# Designing a minibinder against YesR

The target is YesR, a bacterial unsaturated rhamnogalacturonyl hydrolase, and the sequence used here may cover only one domain. The site is a largely nonpolar patch of helices bordered by loops.

Target sequence: MGVCSPAVERYLTGVLKNQVDALVSLQAKSGMWHTLVDDPGSYEEASATAGFAYGITKAVNMGILDASYKGAAEKALDAVLGCITEDGIVEQVSYGTPMGRESKDFYKEIPLQPMPYGQALAILFFMEWLNDGGK

Starting binder sequence: QAEAAEEFFDQMEDDLTDDDMERIAWFALEEHDRRHFDDDDDDEEGRFLMRILAALLRRIVRRLIRRIARRNQ

The two are predicted to dock like this:
């Protein structure tokens, strides 16, 4: 029956809520998140958007976050759908980046191209969003 | 082998459950973590994975659009 103590659970939930609140405050008007989340001069990026929205949606479905948090995920849903071609390809995906670069300008110049991880994150997000129908 | 895996997925696509699709998506994320992002993105395995993921996403998008249409009535 090993479980996290109620005090630890409350602490971790508080950390999650603070992180999600910060993300929501930085969400672009389009419903996307930028490749450099706190820099509106950087381009909007679909895989990060799907990933953040997936995490928010899952936390709501698990009962960790209340349903009001799905508003940000719904905006992201509309935005990510707008990035998907008829062939099922997610556009606006950053080509992967080596860690250790010292300049934010380097990340702004990473090319956009479809990538398997962008597809995967969109799949996970949409499936999780659909998962609330049984409740 | 990659060729055998492609034939398997092509034959099984219509029978995939939501759990199967989620597992395939997680596999793709784990593969990305193993591969260098500037390696040959257009190799045969990468192109096959993109085809699978695109097919899965099309199915999910159709379900999503139907759900949105039902909600709006």
């Amino acid at each position: 029956m090993g479980v996290c103590s109620p005090a630890v659970e409350r602490y971790l939930t508080g950390v999650l809520k603070n992180q999600v609140d910060a993300l929501v405050s930085l969400q672009a008007k389009s419903g996307m998140w930028h490749t450099l989340v706190d820099d509106p001069g950087s381009y909007e990026e679909a895989s990060a958007t799907a990933g953040f929205a997936y995490g928010i949606t899952k936390a709501v479905n698990m009962g960790i976050l209340d349903a009001s948090y799905k508003g940000a995920a719904e905006k992201a849903l509309d935005a990510v759908l707008g990035c998907i071609t008829e062939d099922g390809i997610v556009e606006q995906v950053s080509y992967g980046t080596p860690m250790g670069r010292e300049s934010k300008d380097f990340y702004k110049e990473i090319p956009l191209q479809p990538m398997p991880y962008g597809q995967a994150l969109a799949i996970l997000f949409f499936m999780e969003w659909l998962n609330d129908g049984g409740k | 082998q990659a060729e055998a895996a492609e034939e398997f997925f092509d034959q099984m696509e219509d029978d995939l459950t939501d759990d199967d699709m989620e597992r395939i998506a997680w596999f793709a994320l784990e593969e990305h973590d193993r591969r260098h992002f500037d390696d040959d993105d257009d190799d045969e395995e990468g192109r096959f994975l993109m085809r699978i993921l695109a097919a899965l996403l099309r199915r999910i998008v159709r379900r999503l659009i139907r759900r949105i249409a039902r909600r709006n009535q």

The 73-residue binder meets the site mainly through its second and third helices. All structures and changes in binding here are computed, not measured. Each trial makes swaps in the template, the best design up to that point.

## D18A/H36R

Is D18A/H36R predicted to enhance affinity, reduce it or be neutral? To reduce it. Binder D18 rests against target M127, which the shorter alanine only grazes. Position 36 stays off the target with either residue, so the weakened M127 contact is a plausible cause.

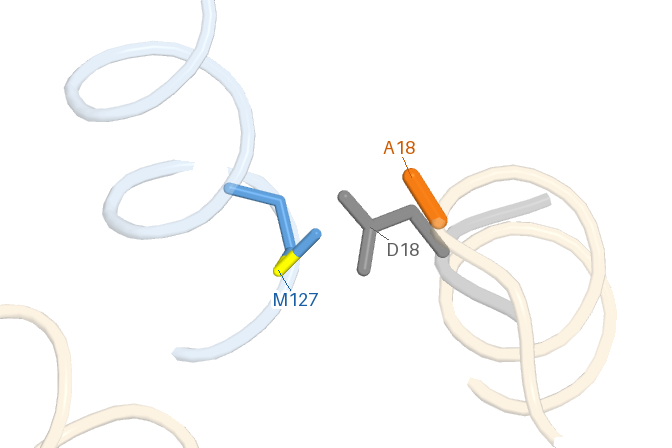
D18A beside target M127, with the old side chain gray, the new one orange and target residues blue. These views use one predicted model apiece and draw its polar contacts as dashes; the description keeps to bonds found in a majority of the models.

## L29N/F37L/L53R/L57F

Does L29N/F37L/L53R/L57F raise, lower or preserve predicted binding? It lowers it sharply. Binder L29 covers target Y117, A120 and L121, while asparagine keeps only L121. Arginine at 53 all but abandons target P116, Q119 and I123, and leucine at 37 loses target T97 and P98. The binder moves, with F57 settling against target Q119, A120 and I123. Replacing interface leucines with polar residues probably costs nonpolar burial.

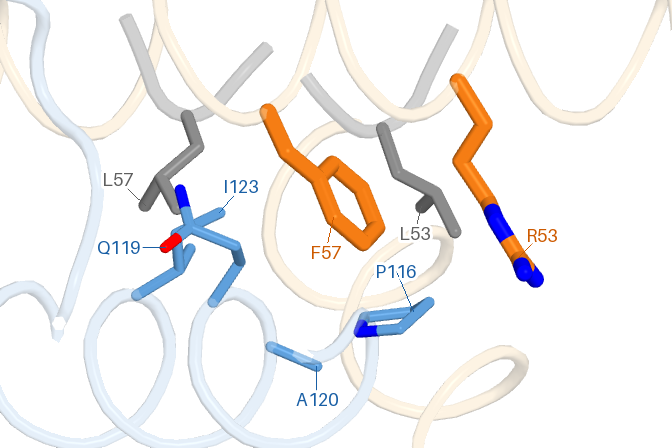
L57F and L53R near target P116, Q119, A120 and I123, with the old binder overlaid on the new pose.

## A28I/L29K

Can A28I/L29K out-bind the template? No, it is predicted to fall short. Isoleucine at binder position 28 makes firmer contact with target P116 and A120, but lysine at 29 loses target Y117 and A120. A long, charged side chain seems a poor substitute for leucine here.

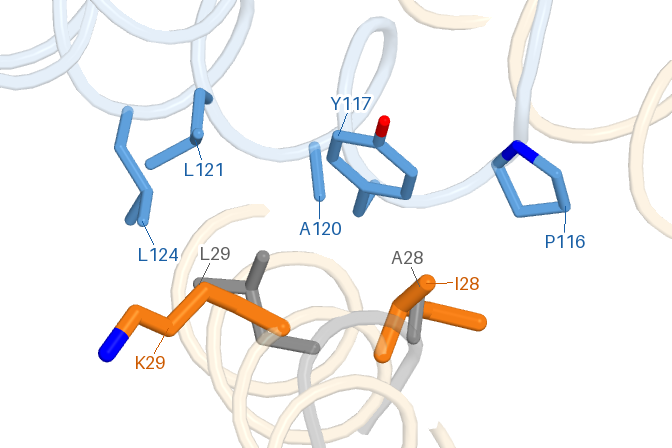
L29K and A28I with target P116, Y117, A120, L121 and L124.

## H32Y/D41E

Would you class H32Y/D41E as enhancing, reducing or neutral for affinity? The prediction is neutral. Either ring at binder position 32 lies against target Y117. Glutamate at 41 gives up aspartate's hydrogen bond to target Q113 and only brushes target M115, so those loop contacts may be dispensable, unless tyrosine compensates.

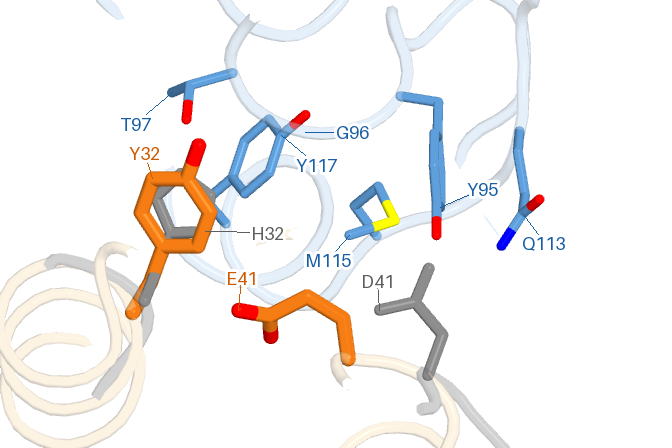
H32Y and D41E near target Q113, M115 and Y117.

## A54G/L57M/I60M/V61K

Will predicted binding rise, fall or hold with A54G/L57M/I60M/V61K? It falls. In the binder's third helix, M57 keeps leucine's partners, but G54 loosens contact with target G88 and M60 loses target I123. K61 trades target L81 and F126 for I84, hydrogen-bonding to its backbone. Lost nonpolar contact and glycine's weak helix propensity could both contribute.

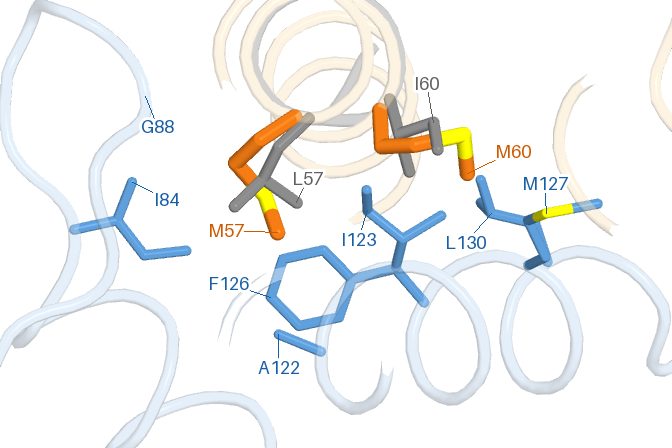
L57M and I60M near target I84, I123, F126 and M127.

## E22R/F37R

Can E22R/F37R bind more tightly than the template? No, the prediction is a tie. Arginine at binder position 22 keeps glutamate's contact with target L124 and adds M127. Arginine at 37 loses target T97 and P98, suggesting that this contact is not essential.

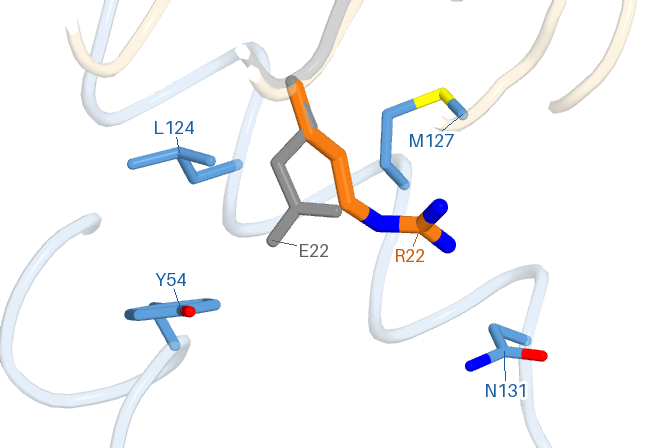
E22R with target Y54, L124, M127 and N131.

## E22L/F37V

Is E22L/F37V expected to enhance affinity, reduce it or be neutral? To be neutral. Leucine at binder position 22 touches target M127 instead of L124, and valine at 37 has no lasting target contact. Position 22 apparently tolerates acidic, basic and nonpolar side chains of sufficient reach.

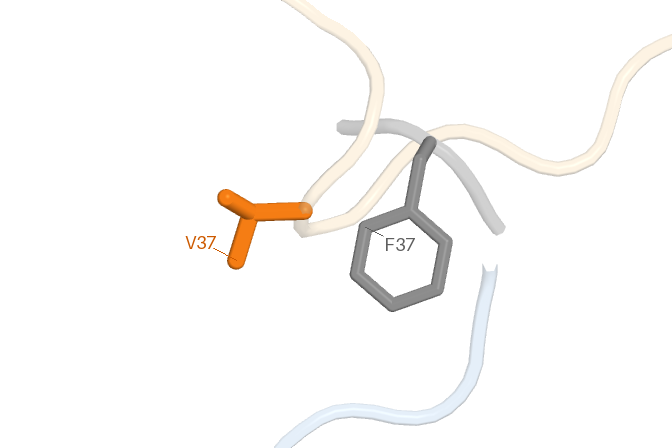
F37V with the old binder overlaid on the new pose and no target residue close enough to draw.

## A25M/L29Y/D38M/R71I

Does A25M/L29Y/D38M/R71I raise, lower or preserve computed binding? It lowers it. Binder A25 nestles against target A120, I123 and L124, but the binder repositions and both M25 and Y29 come away from the target. Their bulk may prevent the helix from lying close. Binder M38 finds target Y95, while I71 forfeits a salt bridge with target E74.

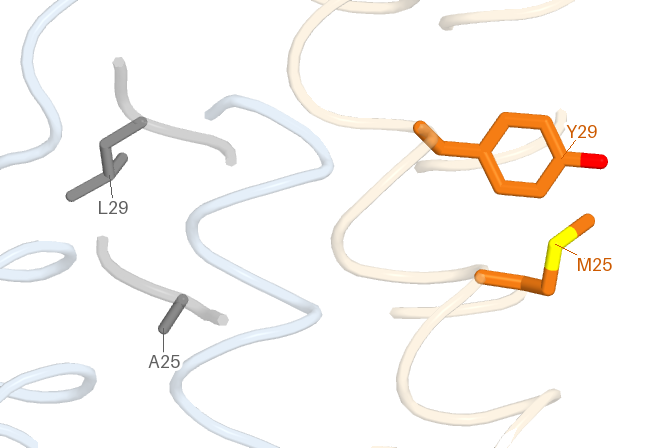
A25M and L29Y with the old binder overlaid on the new pose and no target residue close enough to draw.

## H32Y/A54M/I60V/R67M

Can H32Y/A54M/I60V/R67M out-bind the template? Yes, by prediction it can, and it becomes the template. Binder A54 touches target G88, whereas methionine spreads across target M115, P116 and Q119 as the binder settles into a different position. Binder Y32 stays on target Y117, and V60 keeps I123 while releasing F126 and M127. Binder M67 retains target L130 but loses arginine's hydrogen bond there and its salt bridge with target D132. Methionine's reach at 54 is an appealing explanation, though no swap is isolated.

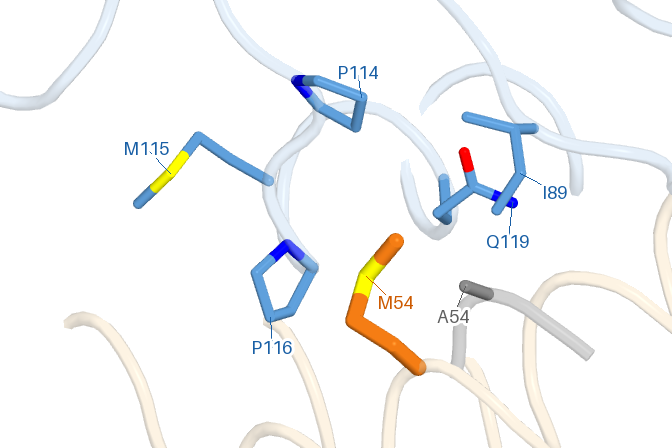
A54M near target M115, P116 and Q119, with the old binder overlaid on the new pose.

## Y32F/M54I

Is Y32F/M54I enhancing, reducing or neutral for predicted affinity? Reducing. Phenylalanine at binder position 32 keeps target Y117 and adds M115, but isoleucine at 54 holds only target P116, losing M115 and Q119. The shorter, branched side chain probably cannot span the same surface.

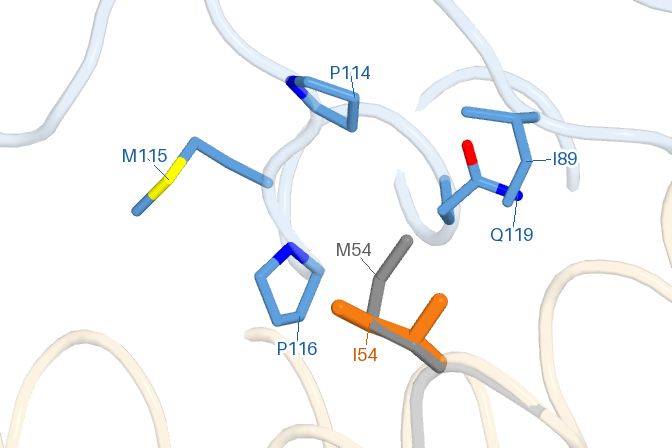
M54I with target I89, P114, M115, P116 and Q119.

## M21Q/A25G

Should M21Q/A25G raise, lower or preserve binding? It is predicted to lower it greatly. Binder Q21 still meets target M127, but with a polar amide replacing methionine's nonpolar tip. Glycine at 25 only skims target A120, I123 and L124. Removing alanine's methyl group may leave a gap and weaken the helix.

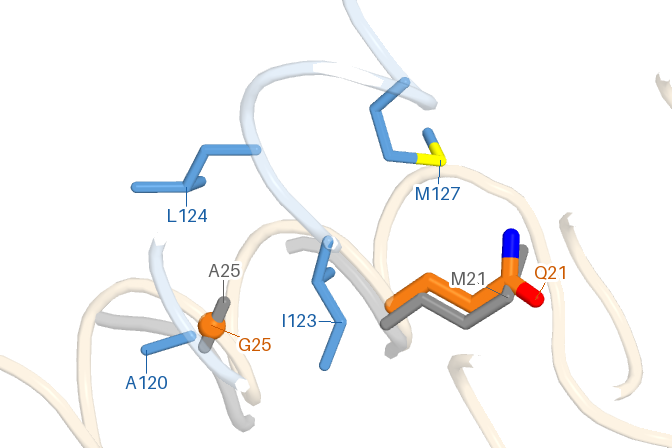
A25G and M21Q facing target A120, I123, L124 and M127.

## W26L/R58I/V61M/R62Q

Can W26L/R58I/V61M/R62Q beat the template? No, its modelled binding is weaker. Binder L26 keeps target L124. Isoleucine at 58 keeps target I89 but loses G88 and a hydrogen bond to the D87 backbone, a bond that binder Q62 now makes. Binder M61 trades target V90 for A122 and F126, while binder I65 loses target L81. These mixed changes point to no clear cause.

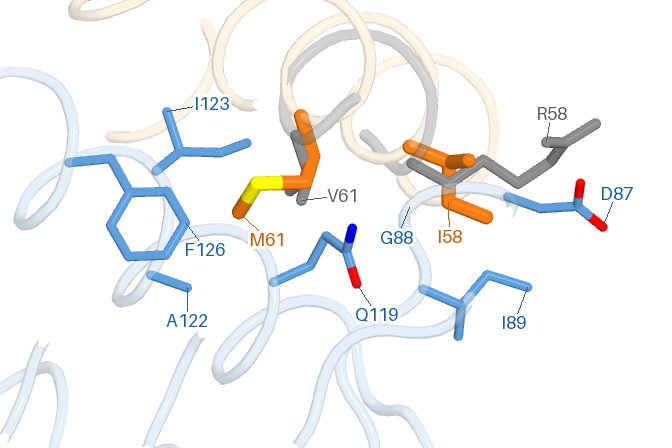
V61M and R58I near target D87, I89, A122 and F126.

## A2M/R58F

Is A2M/R58F predicted to enhance affinity, reduce it or be neutral? To enhance it, and both swaps join the template. Phenylalanine at binder position 58 gives up target G88 and the D87 hydrogen bond, but lies against target I89 and Q119. Binder Y32 also gains target M115 and P116. Position 2 stays off the target, so the new ring's broad surface is the likelier, though unproven, cause.

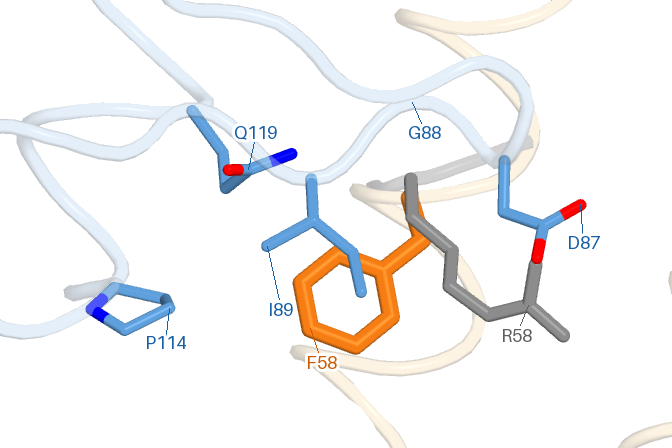
R58F with target D87, G88, I89, P114 and Q119.

## E22R/L29V/Y32L/V60A

Does E22R/L29V/Y32L/V60A raise, lower or preserve predicted binding? It lowers it by a wide margin. Binder R22 and A60 keep target M127 and I123, respectively. However, valine at 29 loses target Y117 and L121 and hardly reaches A120, while leucine at 32 loses target M115 and P116. Shrinking both neighbors probably leaves this patch poorly covered.

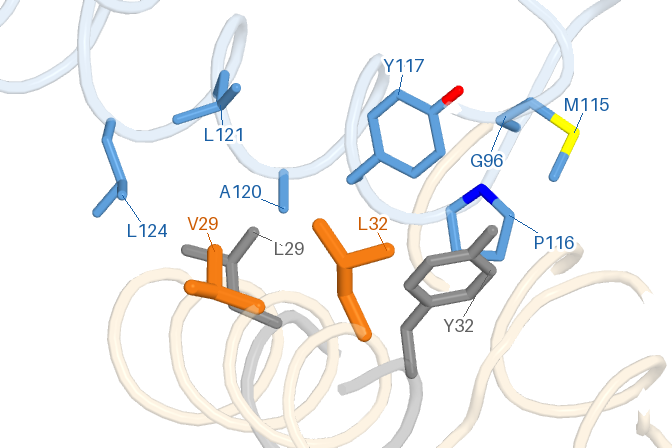
Y32L and L29V near target M115, P116, Y117, A120 and L121.

## D10Q/E22T

Can D10Q/E22T out-bind the template? No, it is computed to fall short. Binder position 10 is away from the interface. Glutamate at 22 leans on target M127, which threonine scarcely reaches, consistent with a need for length. Binder R62 also loses its salt bridge with target D87.

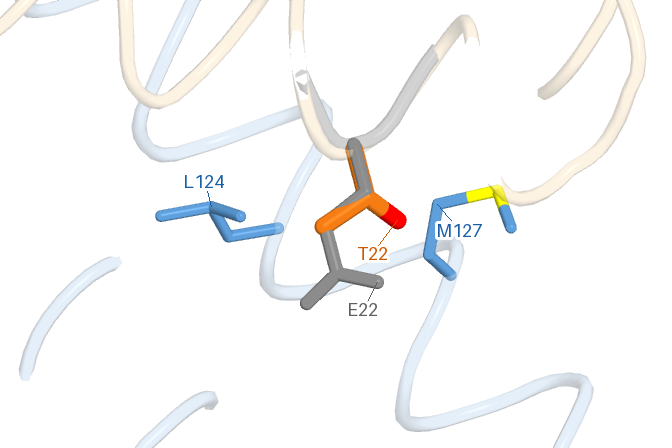
E22T with target L124 and M127.

## M21Y/Y32V

Would M21Y/Y32V enhance affinity, reduce it or be neutral? A reduction is predicted. Tyrosine at binder position 21 maintains contact with target M127, but valine at 32 keeps only target P116, losing M115 and Y117. The R62 salt bridge to target D87 also disappears. Valine seems too small to replace the ring.

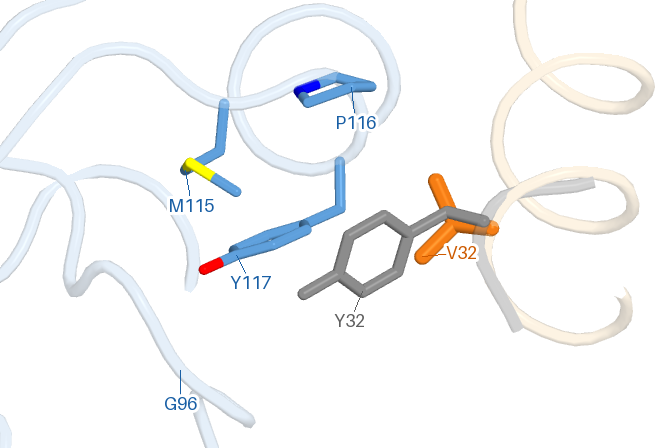
Y32V with target G96, M115, P116 and Y117.

## D18P/L29V

Will computed binding rise, fall or hold with D18P/L29V? It falls. Proline at binder position 18 only grazes target M127, and valine at 29 again retreats from target Y117, A120 and L121. Both echo earlier losses at these positions, so either could be responsible.

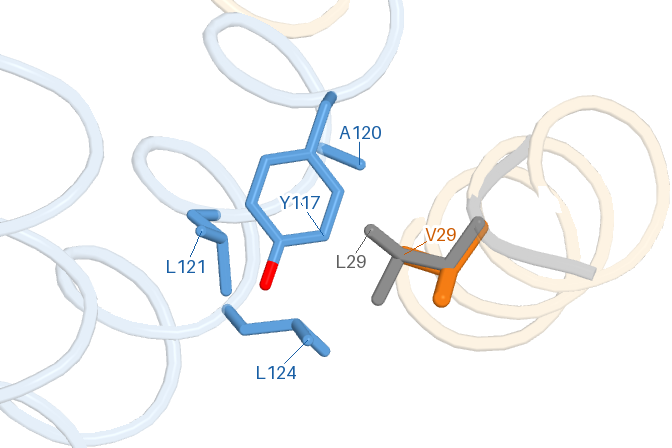
L29V with target Y117, A120, L121 and L124.

## M21Q/M50I

Can M21Q/M50I bind more tightly than the template? No, it is predicted to fall far short. Binder Q21 still touches target M127, but isoleucine at 50 loses target P116, and the R62 salt bridge to target D87 goes too. Both variants carrying M21Q fare very poorly, hinting that target M127 prefers a nonpolar partner at 21, though this swap is never tried alone.

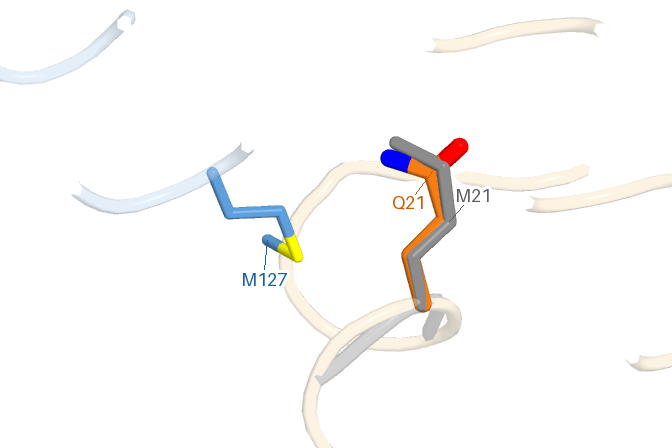
M21Q beside target M127.

## What YesR wants from a binder

The best design overall carries A2M/H32Y/A54M/R58F/I60V/R67M. It is predicted to bind better than the starting design, with a confidently modelled interface.

Final binder sequence: QMEAAEEFFDQMEDDLTDDDMERIAWFALEEYDRRHFDDDDDDEEGRFLMRILMALLFRVVRRLIRMIARRNQ

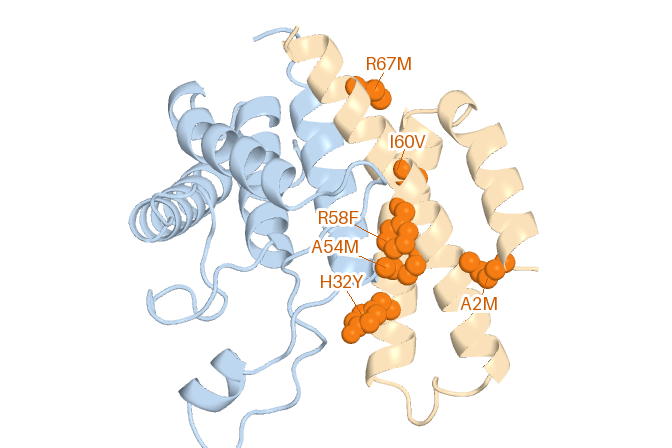
The final complex, with the target pale blue, the binder pale orange and side chains that differ from the start as orange spheres.

The predictions favor a close nonpolar fit along the target helix from P116 to L130, although each preference is inferred from grouped swaps. On the binder's second helix, they favor methionine at 21 against target M127, a small alanine at 25, leucine at 29 and tyrosine at 32 over target M115 to Y117. Position 22 seems to need reach more than any particular charge, and aspartate is worth keeping at 18.

On the third helix, they favor flexible methionines at 50 and 54 around target P116, and phenylalanine at 58 against target I89 and Q119. Aliphatic binder residues at 57, 60, 61, 64, 65, 67 and 68 continue the interface toward target F126 and L130, while binder R62 and R71 form salt bridges with target D87 and D132.

The predictions discourage glycine or bulk at binder position 25, polar or shorter replacements at 29, glutamine at 21, aliphatic residues at 32, and β-branched residues at 22, 50 and 54.